Mutating a minibinder against a nucleoside-diphosphate kinase

The target was a nucleoside-diphosphate kinase from Hyphomicrobiales.

Target sequence: MNSPFTPKLTPRDFSILETALATQSMRGDLLVAALRKKLNSAEIVFADDIPEDVVTIGSHVVFSVNDGWPCECLLVMPDQLVRGATCLTVASLRGLGMLGLSVGAWTEINCGSGRERLDVLQVLAQPEAASRARRAARQMRLVYSRDDQQPSAARRTPGPERPLGDDPGPSAA

Starting binder sequence: SSLKLPFSAEDLLKDLEGEKPFKPESSPYFKLVIEDVLKKYGLPDGNEEGEFYFSEKYNYNVLKYKSKGKTYVFAADKENN

The predicted pose of the binder on its target:
Amino acid sequence: MNSPFTPKLTPRDFSILETALATQSMRGDLLVAALRKKLNSAEIVFADDIPEDVVTIGSHVVFSVNDGWPCECLLVMPDQLVRGATCLTVASLRGLGMLGLSVGAWTEINCGSGRERLDVLQVLAQPEAASRARRAARQMRLVYSRDDQQPSAARRTPGPERPLGDDPGPSAA
Amino acid sequence: SSLKLPFSAEDLLKDLEGEKPFKPESSPYFKLVIEDVLKKYGLPDGNEEGEFYFSEKYNYNVLKYKSKGKTYVFAADKENN
């Protein structure tokens, strides 16, 4: 039984998976099958539009295995894997399985010795959302300041530097 | 050269009276915006409060930030530029 959620991949993440399939850099029948399934089922969503609760490559994720205790990982490319760290490579059944899922979504993976259910519980950090936040911060300009403990005899507004459109992203409820 | 707001800062603040802010504790991305803005303007960390608002009347995103007895207001046009 599959979750009703359609995986969402950025063009960058989709391209990474396509290249992995084309160059055979992910090996093993189960992993290749999962890779093909992910590519065939995913909806492509631009980095500027992807919801902040979607697992992307580089995301910091909280998940559970078979309703067990929450696990925490950084989802990375294989060449970014640090021994002994809390990293999970996208070139693994768990990492690939979670890629593109939103908080509250789940998937089942076939790990050869049985099946595992993965539930995405939280996305603590998403590179795409962080990039949008940094862009929003760059657009902010000081338009007013005052000393709260000294009443101003004449309230003065600093001139605006530049009105720039940006949405710091009210969270999806 | 700097561009002027199409409205006064006082008028912007009046538009936000009674609005509920977004709180930085609820999202790491709000905290990230505050940190980057503070760094940009050389403002100190400390016992700070940051509140985000959206002005529908002017279509501006607004950050109200209080630190060490001072109030700062930052704004950016939501649509563009």
């Amino acid at each position: 039984m599959n979750s009703p959620f359609t995986p969402k991949l950025t063009p960058r993440d989709f391209s990474i998976l396509e290249t992995a399939l084309a160059t055979q850099s992910m090996r093993g029948d189960l992993l290749v099958a999962a890779l093909r399934k992910k590519l065939n089922s995913a909806e492509i969503v631009f980095a500027d539009d992807i919801p902040e609760d979607v697992v992307t490559i580089g995301s910091h994720v909280v998940f559970s295995v078979n309703d067990g205790w929450p696990c925490e990982c950084l989802l990375v490319m294989p060449d970014q894997l640090v021994r002994g760290a809390t990293c999970l490579t996208v070139a693994s059944l768990r990492g690939l399985g979670m890629l593109g899922l939103s908080v509250g979504a789940w998937t089942e993976i076939n790990c050869g010795s049985g099946r595992e259910r993965l539930d995405v519980l939280q996305v603590l950090a998403q590179p795409e959302a962080a990039s949008r936040a940094r862009r929003a911060a760059r657009q902010m300009r000081l338009v007013y300041s005052r000393d709260d403990q000294q009443p101003s005899a004449a309230r003065r507004t600093p001139g605006p530097e530049r009105p720039l459109g940006d949405d710091p992203g009210p969270s999806a409820a | 050269s700097s561009l002027k707001l199409p409205f006064s800062a006082e008028d912007l603040l009046k538009d936000l009276e009674g609005e509920k802010p977004f709180k930085p504790e609820s999202s790491p991305y709000f905290k990230l915006v505050i940190e980057d803005v503070l760094k940009k303007y050389g403002l100190p960390d400390g016992n700070e409060e940051g509140e985000f608002y959206f002005s529908e009347k002017y279509n501006y995103n607004v950050l109200k930030y209080k630190s060490k007895g001072k109030t700062y207001v930052f704004a950016a046009d939501k649509e563009n530029n």

Every structure and binding outcome described here was predicted by computation, and none was measured.

The first design carried L32I, in the binder's second helix, and the mutation was predicted to be favorable for binding. Leu32 had rested against Ala130, Ala133 and Arg134 of a target helix, and isoleucine met the same residues while the binder shifted in position. A side chain branched nearer the backbone may have fitted this alanine-rich surface better. This became the working design.

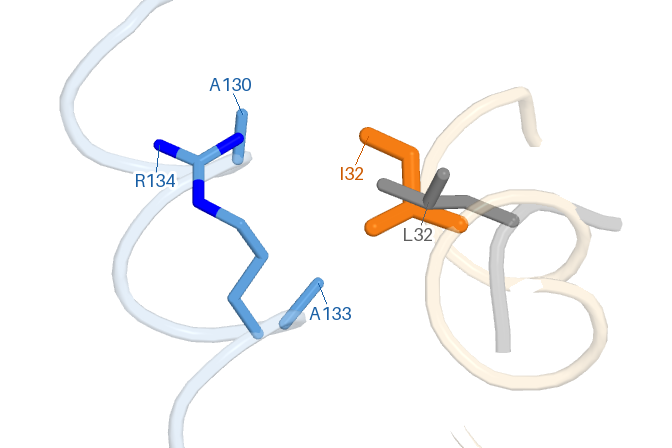
L32I beside target Ala130, Ala133 and Arg134, with the old side chain in gray, the new one in orange and target residues in blue. Each close-up shows one of several predicted models, with close polar atoms joined by dashes; the text counts only contacts that most of the models share.

The binder bearing S2L and I34F outperformed the working design in the predictions. Ser2, in the N-terminal loop, had hydrogen bonded to target Asp166, whereas Leu2 lay against the hydrophobic target residues Leu142 and Val143. Position 34, in the second helix, had no lasting target contact before or after, and binder Tyr29 gained contact with target Ala133. Burial of the leucine was a plausible benefit, although an indirect effect of Phe34 could not be excluded. Both mutations were kept.

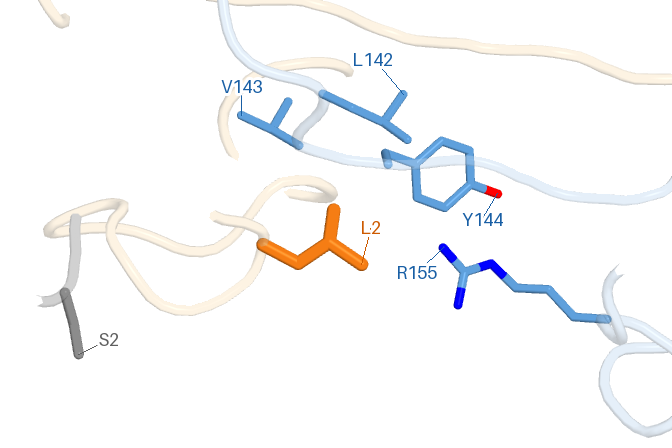
S2L near target Leu142, Val143 and Tyr144, with the old binder superimposed on the new pose.

The next mutation, S26E, was best regarded as neutral for predicted binding. Neither serine nor glutamate at this loop position engaged the target consistently, which probably explained why the added charge mattered little. Ser26 was retained.

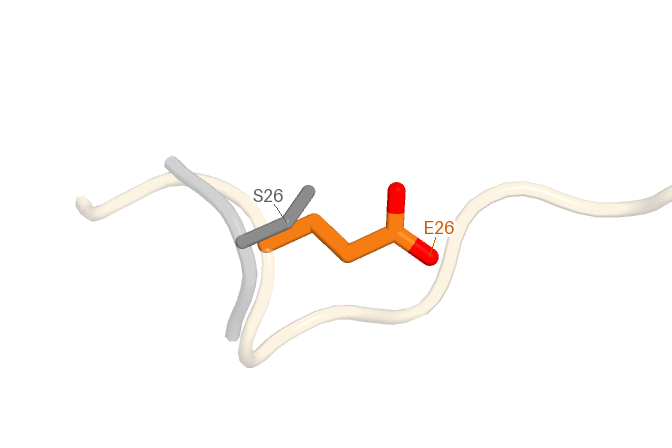
S26E, with no target residue near enough to be drawn.

Computed affinity following K64I and K70R turned out higher. In the binder's third strand, Lys70 had leaned on target Asp147, while Arg70 hydrogen bonded to target Ser145. Position 64, in the second strand, made no steady target contact in either form. Elsewhere, binder Ser27 and the backbone of Tyr29 formed hydrogen bonds to target Glu52, and Tyr29 moved from target Gln126 toward Arg132. Binder Leu2 lost contact with target Leu142. The new polar contacts may have supplied the gain, but neither mutation could be credited alone. Both entered the working design.

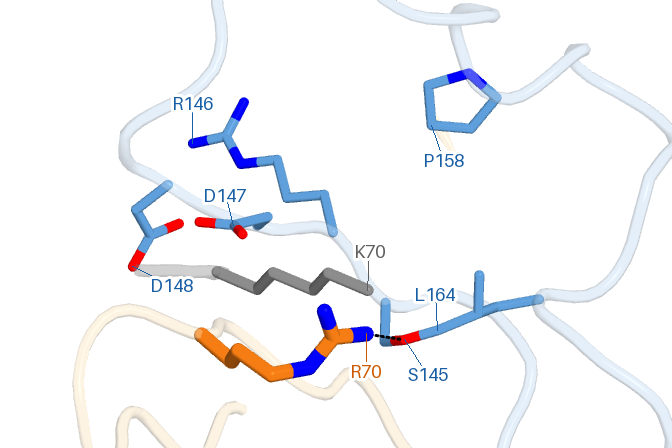
K70R with target Ser145, Arg146, Asp147 and Asp148.

Y29H and V62A were assessed together, and the verdict was a large predicted loss. Tyr29, in the second helix, had covered target Arg132 and Ala133. Histidine instead contacted target Ala125, Ala129 and Ala130 and hydrogen bonded to Glu52 and the Gln126 backbone. In the second strand, alanine gave up the glancing contact of Val62 with target Met140. The binder shifted, and its Ile32 and Asp36 lost their packing against the target helix, a cost that the histidine's contacts apparently did not repay. Neither mutation was kept.

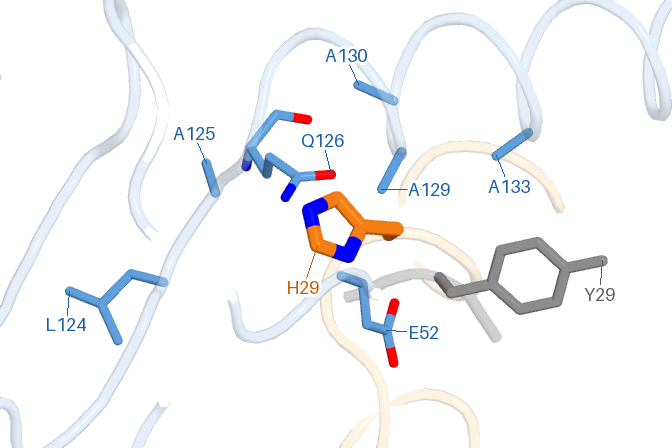
Y29H among target Glu52, Ala125, Gln126, Ala129, Ala130 and Ala133.

The pair A75E and A76S, in the third strand, was predicted to be strongly unfavorable for binding. Glu75 preserved the alanine's backbone hydrogen bond with target Arg141 and its contact with Val143, but Ser76 only grazed target Gln139 and Met140, against which Ala76 had packed. Binder Leu3 and Leu5 also lost their hold on target Arg141 and Val143, respectively. Although new hydrogen bonds appeared elsewhere, polar side chains were probably costly to bury beside methionine and valine. Both alanines stayed.

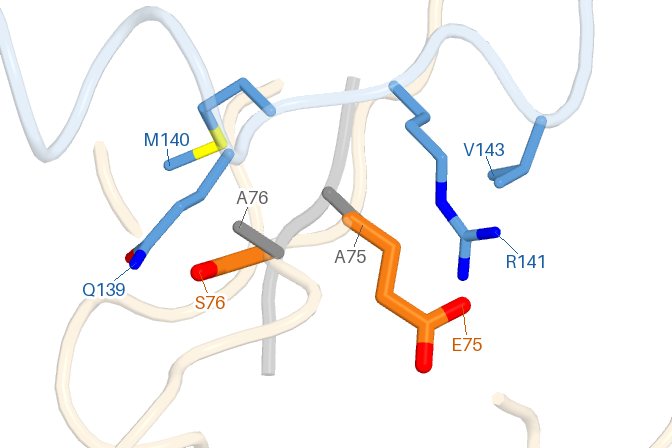
A75E and A76S alongside target Gln139, Met140, Arg141 and Val143.

The binder bearing L3I and Y72K fell far short of the working design in modelled binding. Ile3 kept the loop's contact with target Arg141 and added a backbone hydrogen bond with Leu142. In the third strand, Tyr72 had lain against target Leu142 and Ser145, and lysine still reached the leucine while hydrogen bonding to the serine. However, the binder moved, and its Arg70 lost the bond to that serine. A flexible, charged chain may have been a poor substitute for an aromatic ring here, though L3I could have contributed. The pair was discarded.

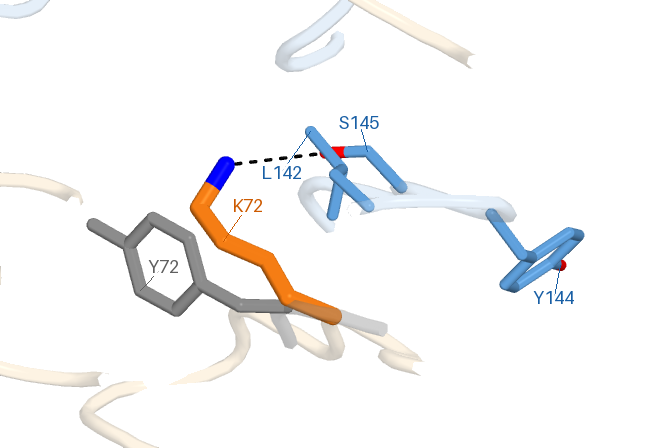
Y72K with target Leu142, Tyr144 and Ser145.

L13M, in the first helix, amounted to a neutral mutation for predicted binding. Leu13 had touched target Tyr144, and methionine did not hold that contact. Binder Ala75 also lost contact with target Val143, while binder Leu2 and Leu3 gained interactions with target Leu142, so the changes may have balanced. The working design kept Leu13.

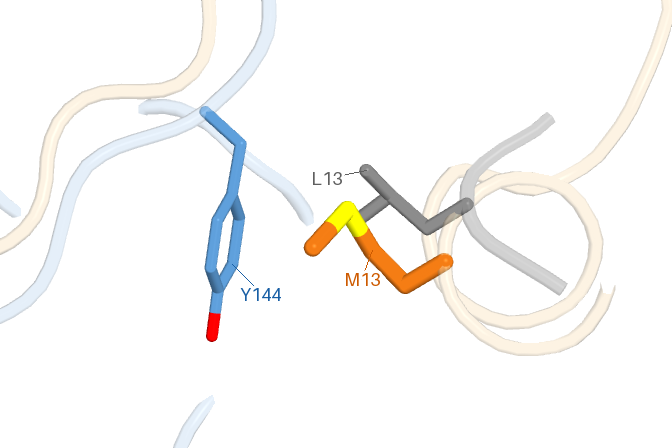
L13M and target Tyr144.

Predicted affinity after S8M and N61W came out lower. Loop position 8 had no persistent target contact with either residue, and Trp61, in the second strand, merely brushed target Met140, as asparagine had. The extra hydrophobic bulk thus bought no packing at either site. Meanwhile, binder Ser27 and the Tyr29 backbone lost their bonds to target Glu52, a possible indirect cause of the decline. Both mutations were dropped.

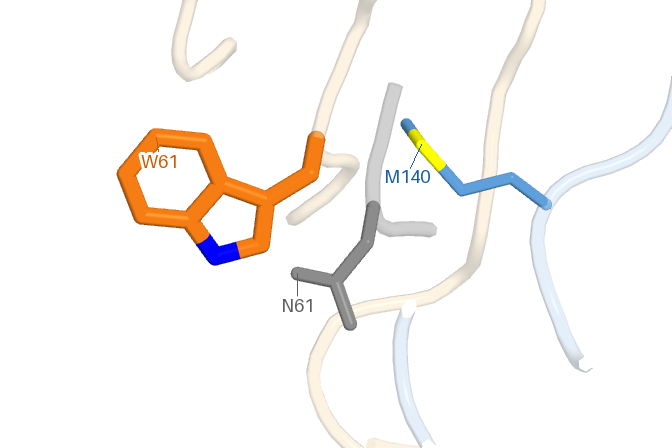
N61W and target Met140.

For T71K with V73M, the computed verdict was a loss. Both third-strand positions kept their backbone pairing with the target strand, and Met73 contacted target Val143 and Tyr144 as valine had. Lys71 lay against target Asp148 but lacked the threonine's hydrogen bond to it, despite the complementary charge. The bonds to target Glu52 again disappeared. Threonine and valine both favor strand conformations, so replacing them may also have loosened this segment. The working design was unchanged.

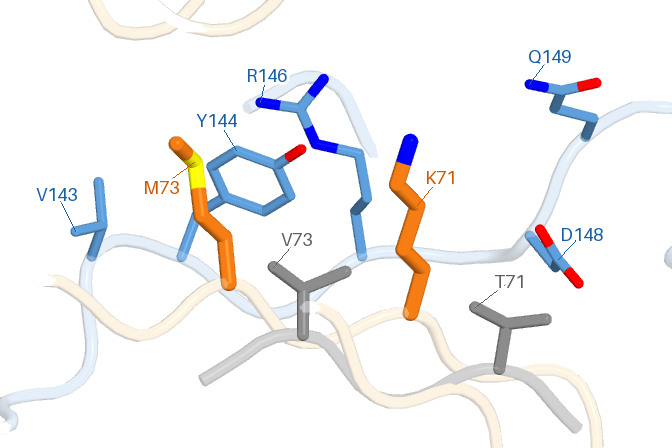
V73M and T71K with target Val143, Tyr144, Arg146 and Asp148.

S27N combined with K40I was highly unfavorable for modelled binding. Asparagine scarcely reached target Glu52, to which Ser27 had bonded from its loop, and the bond from the binder's Tyr29 backbone went too. Lys40, in the second helix, had donated hydrogen bonds to the backbone of target Ala137, Arg138 and Met140, where the target helix ended. Isoleucine offered only nonpolar contact with Ala137 and Arg138. Either loss could have mattered, and neither mutation was carried forward.

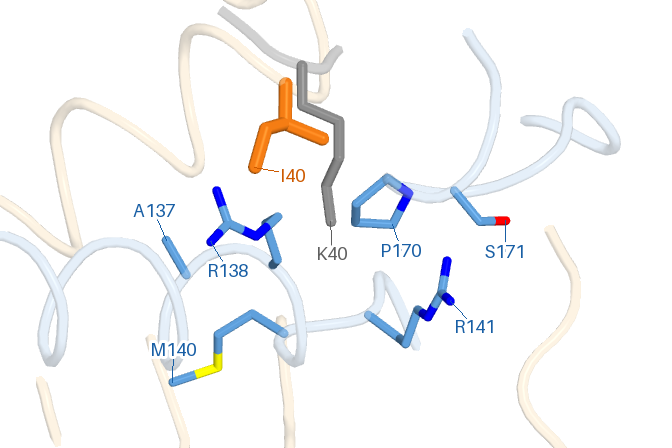
K40I near target Ala137, Arg138, Met140 and Arg141.

The binder with Y29F and F52V was predicted to underperform the working design by a wide margin. Phe29 reproduced the tyrosine's contacts with target Glu52, Arg132 and Ala133, and position 52, in the binder's first strand, had no stable target contact in either form. The contacts therefore did not explain the result. The smaller valine might have weakened the binder's own fold, or the tyrosine hydroxyl might have mattered. The design was set aside.

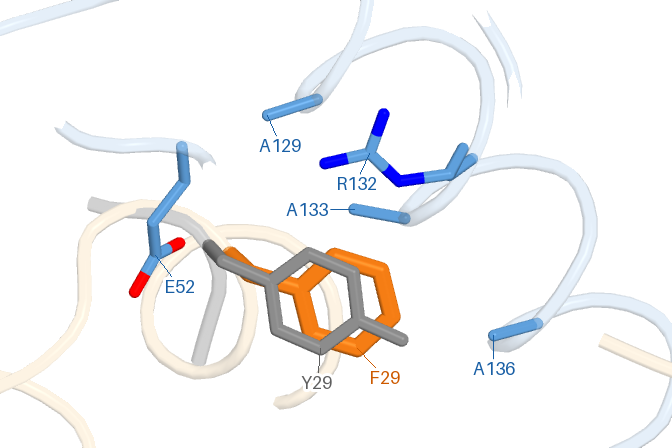
Y29F with target Glu52, Arg132 and Ala133.

K40M on its own could be thought of as neutral for expected binding. Like isoleucine, methionine rested against target Ala137 and Arg138 and gave up the lysine's hydrogen bonds. Those bonds thus appeared dispensable, suggesting that the earlier loss with S27N and K40I arose from the change at Ser27, the branched shape of isoleucine, or both. Lys40 remained in the working design.

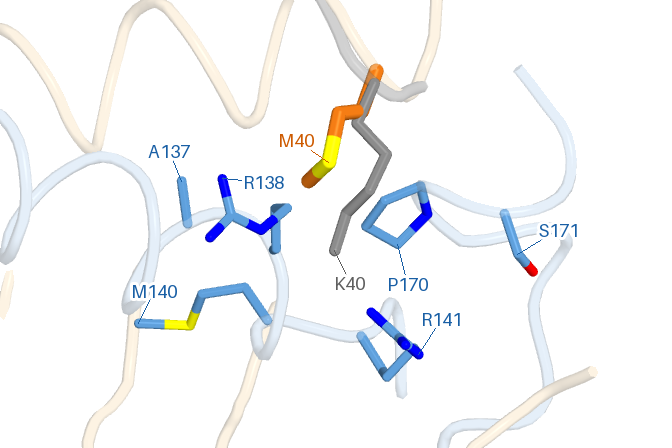
K40M near target Ala137, Arg138, Met140 and Arg141.

Modelled affinity following Y29F and A75S turned out lower. Phe29 again matched the tyrosine's contacts, and Ser75 kept those of alanine with target Arg141 and Val143. Binder Lys40 lost its bond to target Ala137, an unlikely explanation given K40M. Both positions had already figured in losing designs, which hinted at a preference for tyrosine at 29 or a nonpolar residue at 75 without isolating either. Neither mutation was adopted.

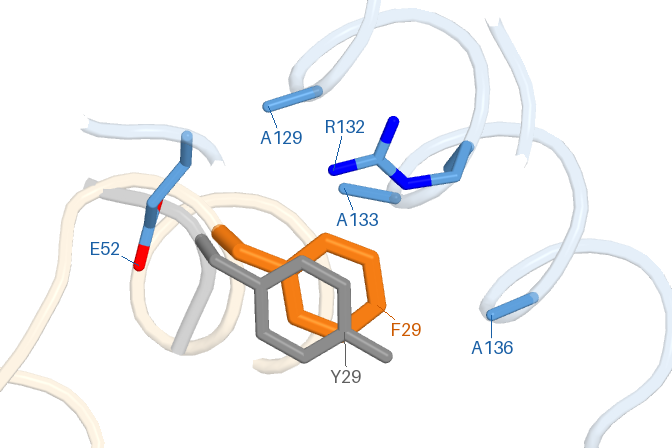
Y29F beside target Glu52, Ala129, Arg132, Ala133 and Ala136.

S8K and Y41M were evaluated together, with a predicted loss as the verdict. Lys8, like serine, formed no lasting contact with the target. Tyr41, in the second helix, had packed against target Arg141 and Leu142 and hydrogen bonded to the Leu142 backbone. Methionine, lacking both ring and hydroxyl, kept none of this, and binder Tyr72 lost contact with target Ser145. Y41M was thus the likelier cause, though it was not tested alone. Both mutations were rejected.

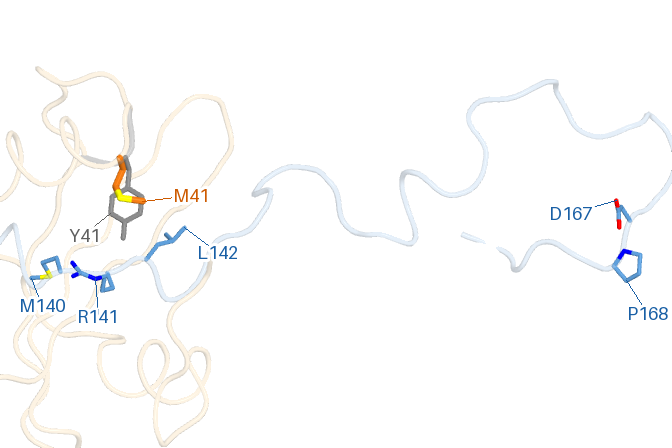
Y41M with target Met140, Arg141 and Leu142.

The best design overall carried S2L, L32I, I34F, K64I and K70R. It was predicted to bind far better than the starting binder, and its interface was modelled with confidence.

Final binder sequence: SLLKLPFSAEDLLKDLEGEKPFKPESSPYFKIVFEDVLKKYGLPDGNEEGEFYFSEKYNYNVLIYKSKGRTYVFAADKENN

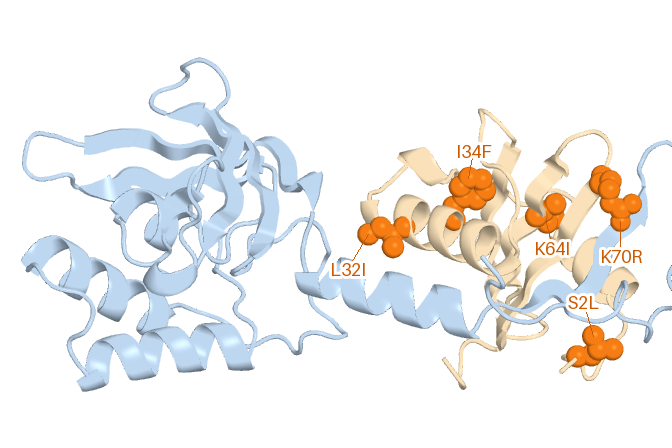
The final complex, with the target in pale blue, the binder in pale orange and side chains that differ from the start as orange spheres.

The predictions favored a binder whose residues 69 to 75 paired, backbone to backbone, with the target between Arg141 and Asp148. Along this segment and just beyond it, the best design used Arg70 and Thr71 to hydrogen bond to target Ser145 and Asp148, aromatic Tyr72 and Phe74 to cover target Leu142, and Val73 to meet target Val143 and Tyr144, with small nonpolar residues at 75 and 76. Binder Leu3 and Leu5 added hydrophobic cover over the same target strand.

Against the alanine-rich target helix, the favored binder presented Tyr29 and the compact hydrophobic residues Ile32, Val33 and Val37, with L32I the only gain traced to a single mutation. Binder Ser27 bonded to target Glu52, and Tyr41 offered a ring and a hydroxyl to target Leu142, while binder positions 13 and 40 tolerated methionine. Judging from paired mutations, the predictions argued against polar residues at 75 and 76, long flexible ones at 71 to 73, replacing Tyr29, Tyr41 or Phe52 of the binder, and disturbing the hydrogen bonds to target Glu52.